Fitting an antibody Fv to a Nocardioides N-acetyltransferase

This site on a Nocardioides N-acetyltransferase mixes exposed aromatic and aliphatic side chains with carboxylates, histidines and arginines, spread over several strands and their loops. A binder has to cover the greasy patches without stripping water from polar groups and leaving them unpartnered. All structures and binding effects here are computed, not measured, and may be mistaken.

The target sequence is: MDVTVQENAAAHRYEAVDETGAVAGFVEFVDHRGTRLLFHTEVDDAYEGQGVGGALARQVLDQALAAGLDVRVTCPFLTSWIGRHPEYADKVTLG

The starting Fv is: VH: QVQLVQSGAEVKKPGESVKVSCKASGYLLTIFDIHWVRQAPGQGLEWMGWIVQLVNYAQYNEKFKGRVTITADKSTSTAYMELSSLRSEDTAVYYCARWTLFRSYWGQGTTVTVSS VL: DIQMTQSPSSLSASVGDRVTITCKASQNIYKLLAWYQQKPGKAPKLLISSATKLRSGVPSRFSGSGSGTDFTLTISSLQPEDFATYFCQQSVSSPNTFGQGTKVEIK

Numbering runs sequentially along each chain. Binder residues are marked HC or LC for heavy or light chain, and unmarked residues are the target's. At the start, HC CDR3 lies across F26 and E42, HC CDR2 covers V30, L37 and F39, and LC CDR3 runs beside N8, A10 and R13.

The predicted affinity of the HC L101V design comes out far behind that of the starting Fv. The CDR3 leucine rests against R13, V23 and F26, and the shorter valine gives up V23. New packing appears elsewhere, however, including LC L32 on V23, so the contacts hardly explain so large a drop.

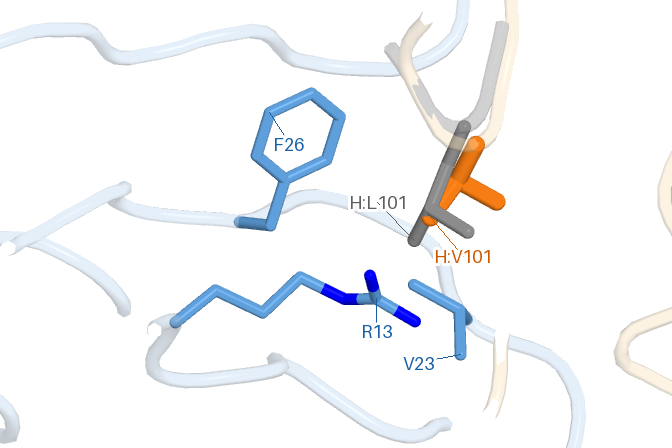
HC L101V beside R13, V23 and F26, with the old side chain gray, the new one orange and target residues blue. In every panel, a dashed line is a polar contact in that particular model; a bond that most other predictions lack is treated as absent in the text.

With HC F102V + LC S93L, the Fv is expected to associate far less readily than the running best. The phenylalanine spreads over V23, G25, F26 and E42 through D44, while the serine sits against A10. No reliable complex emerges. Valine probably cannot cover the ring's footprint, but the bulkier LC residue may share the blame.

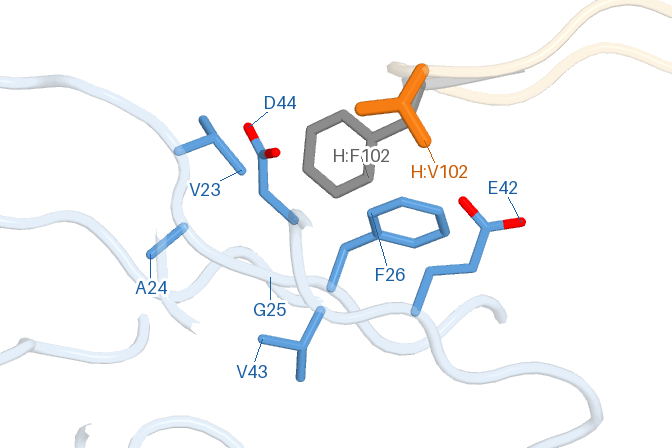
HC F102V, laid onto the earlier pose, with V23 through F26 and E42 through D44.

The HC F32K design's modelled grip is tighter than before. The CDR1 phenylalanine has no lasting target contact, whereas lysine lies against F39 and H40 and hydrogen-bonds to H40. Its methylenes and terminal amine seem well matched to an aromatic patch with a polar edge. HC R103 also gains a salt bridge to E42, and this design becomes the running best.

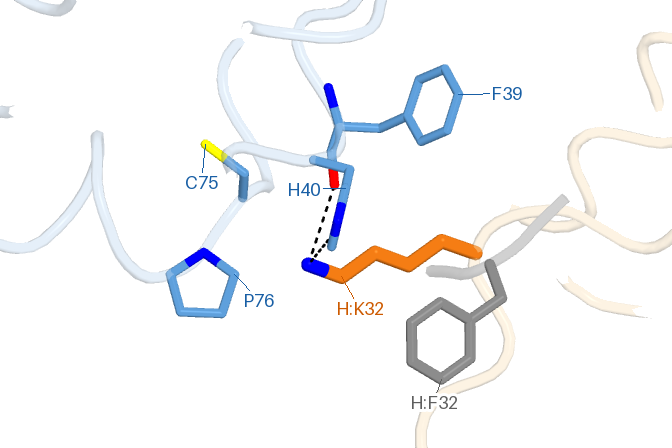
HC F32K with F39, H40, C75 and P76.

With HC L54I + HC R98K, the binder likely ranks alongside the running best in predicted affinity. In CDR2, isoleucine keeps T74 but loses L37. In CDR3, lysine trades the arginine's hydrogen bond to H40 for a salt bridge to E28. HC K32's packing on H40 and HC R103's bridge to E42 also go. Gains and losses may cancel, and neither edit is kept.

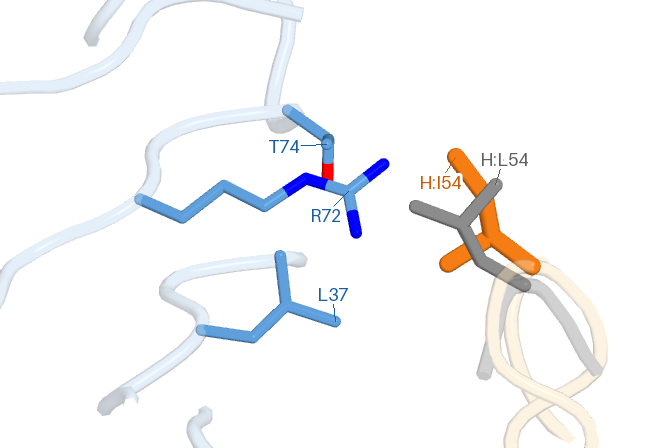
HC L54I near L37, R72 and T74.

If LC S94A is tested, it is predicted to come out level with the running best. This CDR3 position loses its main-chain hydrogen bond with A10 and only grazes that residue, while HC Y57 settles against H12, perhaps in compensation. The serine stays.

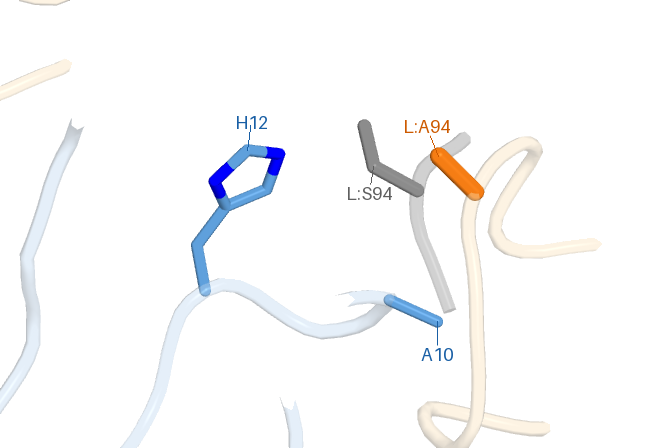
LC S94A beside A10 and H12.

Set against the running best, the computed affinity of HC R98Q + HC R103M falls far behind. HC R98 donates a hydrogen bond to H40, and HC R103 pairs with E42 and D45. The variant cannot be placed with confidence. Removing two positive charges from CDR3 opposite an acidic surface is a plausible cause, though their shares cannot be separated.

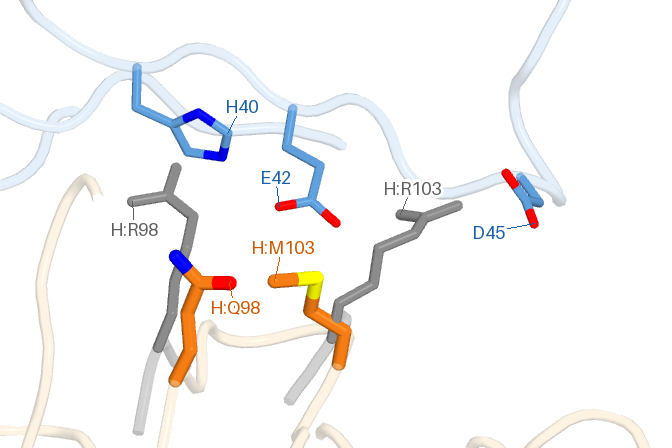
HC R98Q + HC R103M with H40, E42 and D45.

The HC V55S + HC R103Y design is predicted to associate much less readily than the running best. Serine replaces a CDR2 valine lying against H32 and L37, and tyrosine cannot reproduce the arginine's salt bridges to E42 and D45. Without a trustworthy pose, lost nonpolar cover and lost charge both remain suspects.

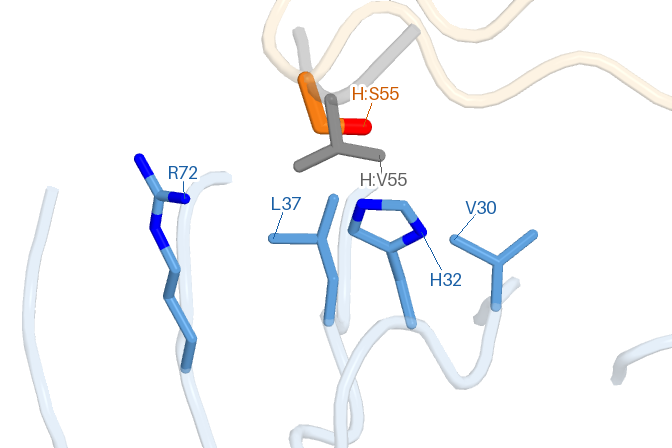
HC V55S, laid onto the earlier pose, with V30, H32, L37 and R72.

For HC R103G + LC K53Y, the computed grip is far looser than before. Glycine deletes the side chain serving E42 and D45, and tyrosine removes the LC CDR2 charge that pairs with D44. The binding mode is again uncertain. Each design that neutralizes HC R103 fares badly, which suggests that its charge matters, although each carries a second edit.

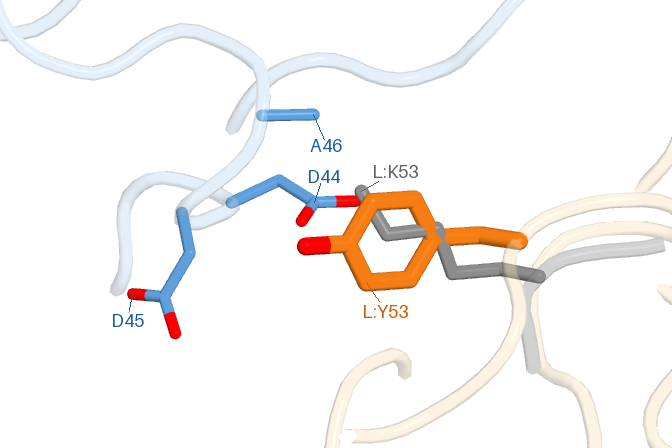
LC K53Y near D44, D45 and A46.

With LC L32I + LC K53N, the binder is expected to rank below the running best. The CDR1 leucine only brushes N8, R13, E15 and V23, and isoleucine drops V23. Asparagine still reaches D44, but with a hydrogen bond in place of a salt bridge. That weaker pairing may be the cost, though it is not isolated here.

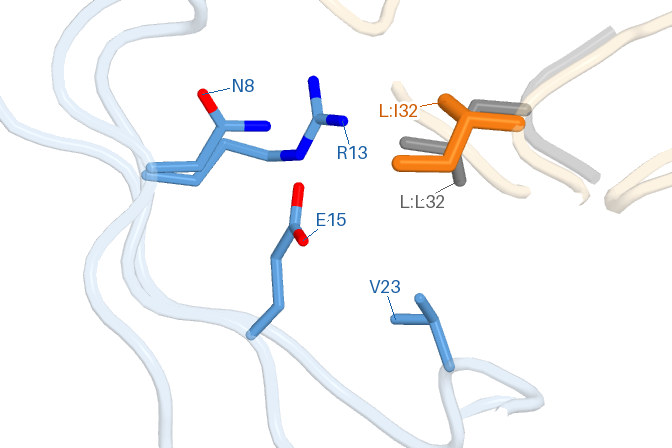
LC L32I with N8, R13, E15 and V23.

If HC L101N is tested, the prediction puts it far behind the running best. No convincing pose replaces the leucine's packing against R13, V23 and F26. Presumably a short, neutral amide pays to shed water there and gets little back.

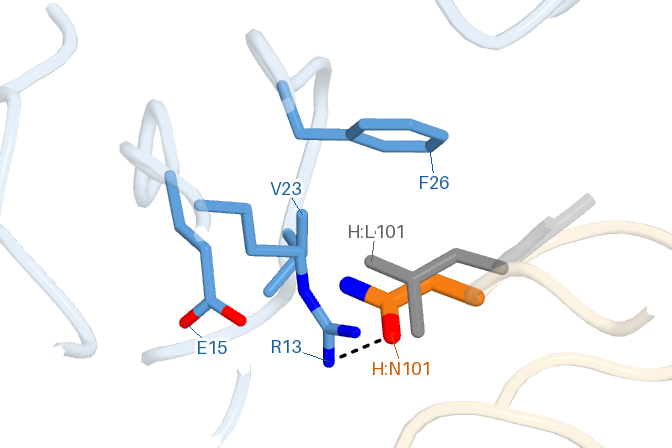
HC L101N among R13, E15, V23 and F26.

The modelled affinity of HC D33W + HC L101F comes out far behind the running best. The CDR1 aspartate touches F39 and sits near the like charge of E28, while the leucine lies on R13, V23 and F26. Tryptophan removes the repulsion, but both edits add bulk. Crowding is a reasonable guess, with no dependable structure to confirm it.

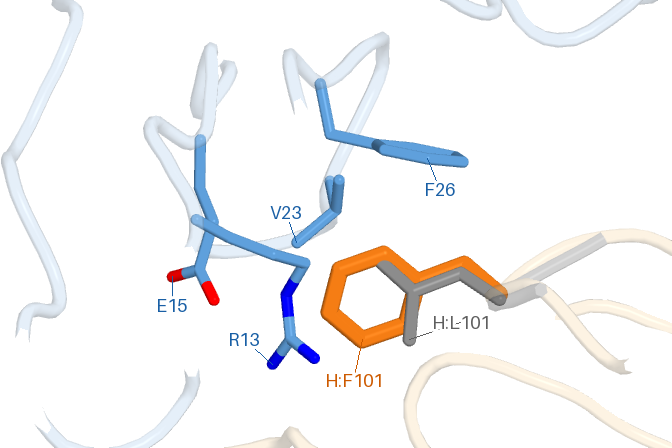
HC L101F among R13, E15, V23 and F26.

Carrying LC S94Y + LC N96Y, the Fv is predicted to associate more readily than the running best. LC Y94 keeps the main-chain hydrogen bond with A10 and adds packing on A11 and H12. LC Y96 hydrogen-bonds to R13, where asparagine had no stable contact. HC W50 gains F39 and HC Y57 engages H12, although LC K53 loses its bridge to D44. The longer side chains appear to close a gap beside LC CDR3, and both are carried forward.

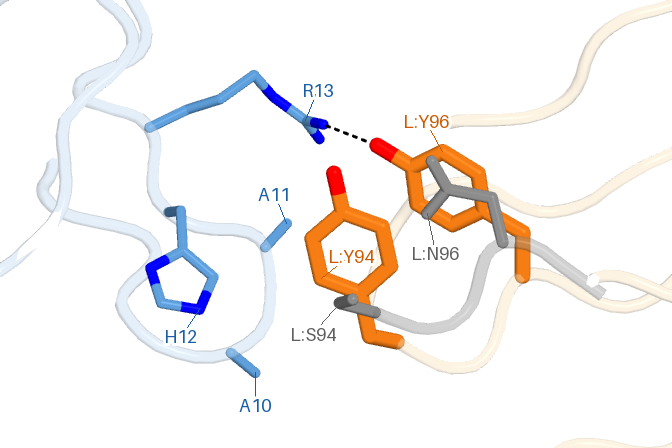
LC S94Y + LC N96Y with A10, A11, H12 and R13.

The predicted grip of HC D33S + LC V92K is tighter than before. Serine gives up most of the contact with F39 but removes the carboxylate next to E28. Lysine keeps the valine's backbone hydrogen bond to N8 and forms no salt bridge. Elsewhere, LC L32 gains E15 and HC Y57 loses a hydrogen bond to H12. Both edits make the Fv more positive against an acidic target, so either could be responsible. The pair joins the running best.

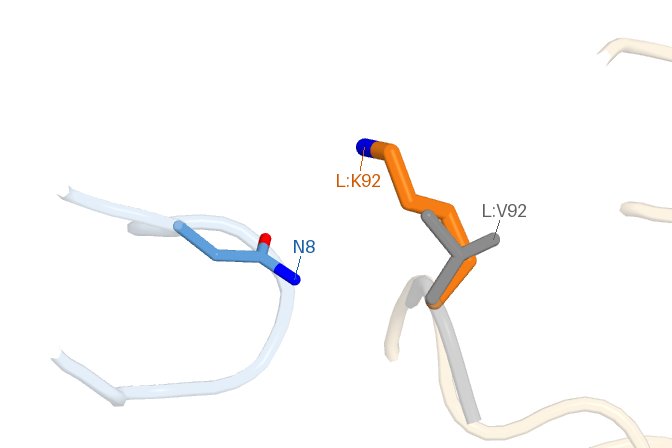
LC V92K beside N8.

With HC F102L, the binder is computed to rank alongside the running best. The ring spans V23 through F26 and E42 through D44, while leucine holds only F26 and D44. LC S50 now meets A22 and hydrogen-bonds to the V23 backbone, which may make up the difference. Phenylalanine is retained, but aromaticity looks dispensable.

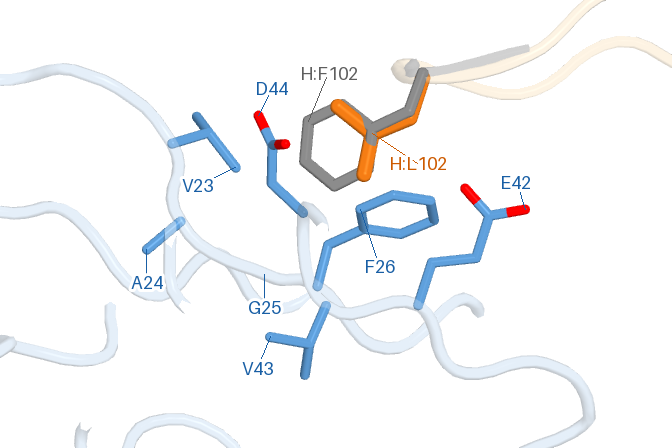
HC F102L with V23 through F26 and E42 through D44.

If HC L101E is tested, it is expected to finish level with the running best. Glutamate preserves the leucine's packing on R13 and F26 and adds a salt bridge to R13, which may repay its desolvation as asparagine could not. The surrounding Fv has changed since that design, though, so the comparison is loose. Leucine stays.

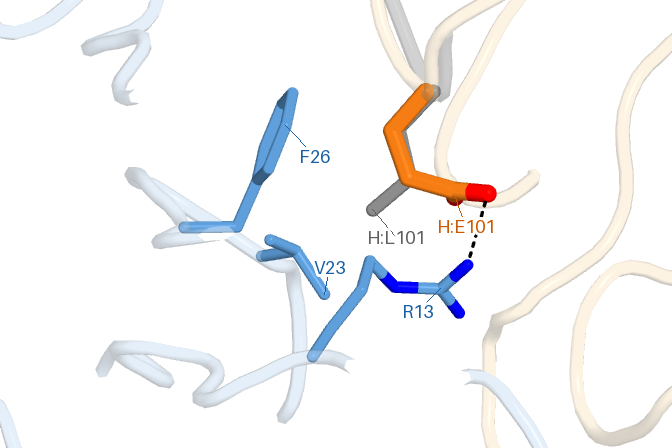
HC L101E with R13, V23 and F26.

The predicted affinity of HC R98H comes out even with the running best. By now the arginine only skims E28 and H40, and histidine keeps a light touch on H40, so there is apparently little to lose. The edit is not adopted.

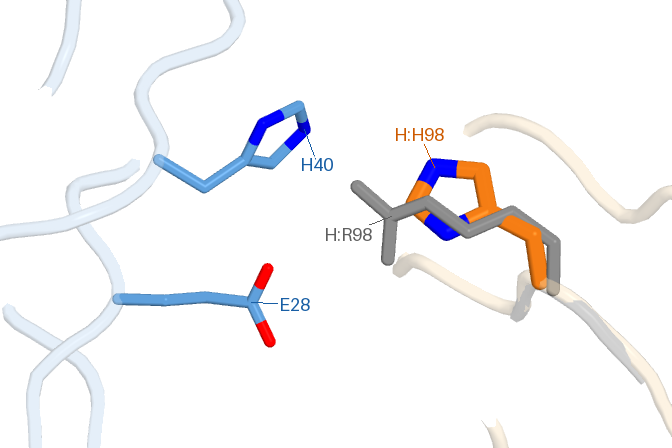
HC R98H near E28 and H40.

The HC L101I + HC R103K design is modelled to associate about as readily as the running best. Isoleucine keeps R13 and F26 and adds V23, so branching alone is unlikely to explain the earlier valine result. Lysine loses the arginine's bridge to E42 but stays nearby, hinting that positive charge matters more than exact pairing. Neither edit is kept.

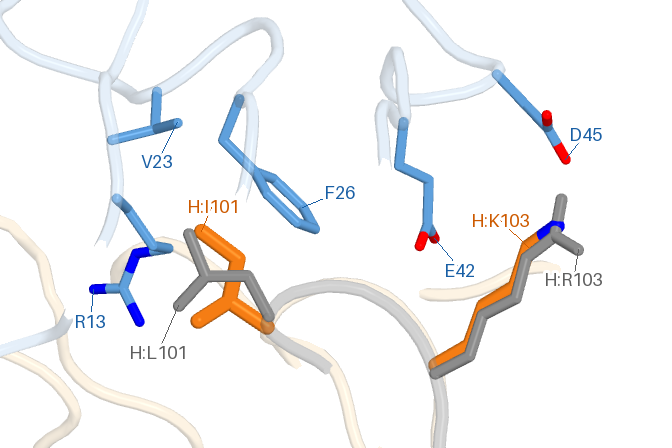
HC L101I + HC R103K with R13, V23, F26, E42 and D45.

The best design overall carries HC F32K + HC D33S + LC V92K + LC S94Y + LC N96Y. It is predicted to bind far better than the start, with a confidently modelled interface.

Its sequence is: VH: QVQLVQSGAEVKKPGESVKVSCKASGYLLTIKSIHWVRQAPGQGLEWMGWIVQLVNYAQYNEKFKGRVTITADKSTSTAYMELSSLRSEDTAVYYCARWTLFRSYWGQGTTVTVSS VL: DIQMTQSPSSLSASVGDRVTITCKASQNIYKLLAWYQQKPGKAPKLLISSATKLRSGVPSRFSGSGSGTDFTLTISSLQPEDFATYFCQQSKSYPYTFGQGTKVEIK

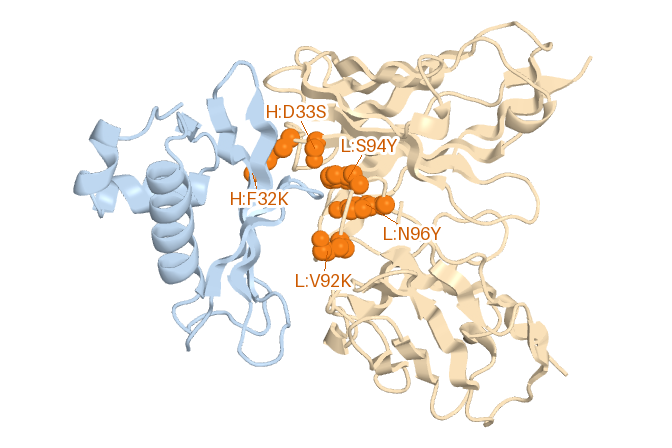
The final complex, with the target pale blue, the binder pale orange and the changed side chains as orange spheres.

The predictions favor an interface centered on HC CDR3, with HC T100 hydrogen-bonding to E42 and a sizeable hydrophobe, phenylalanine or leucine, at HC 102 over F26. HC 101 needs to pack on R13 and F26, which leucine does, and isoleucine or glutamate can serve in the later background. Alongside, HC CDR2 supplies nonpolar cover for V30, L37 and F39, lysine at HC 32 reaches H40, and the tyrosine pair at LC 94 and LC 96 engages A10 through R13. The acidic surface appears to prefer a cation at HC 103, and serine at HC 33 together with lysine at LC 92. The predictions argue against valine or asparagine at HC 101. On the less direct evidence of paired edits, they also disfavor valine at HC 102, large rings at both HC 33 and HC 101, and removing the positive charges that face E42, D44 and D45.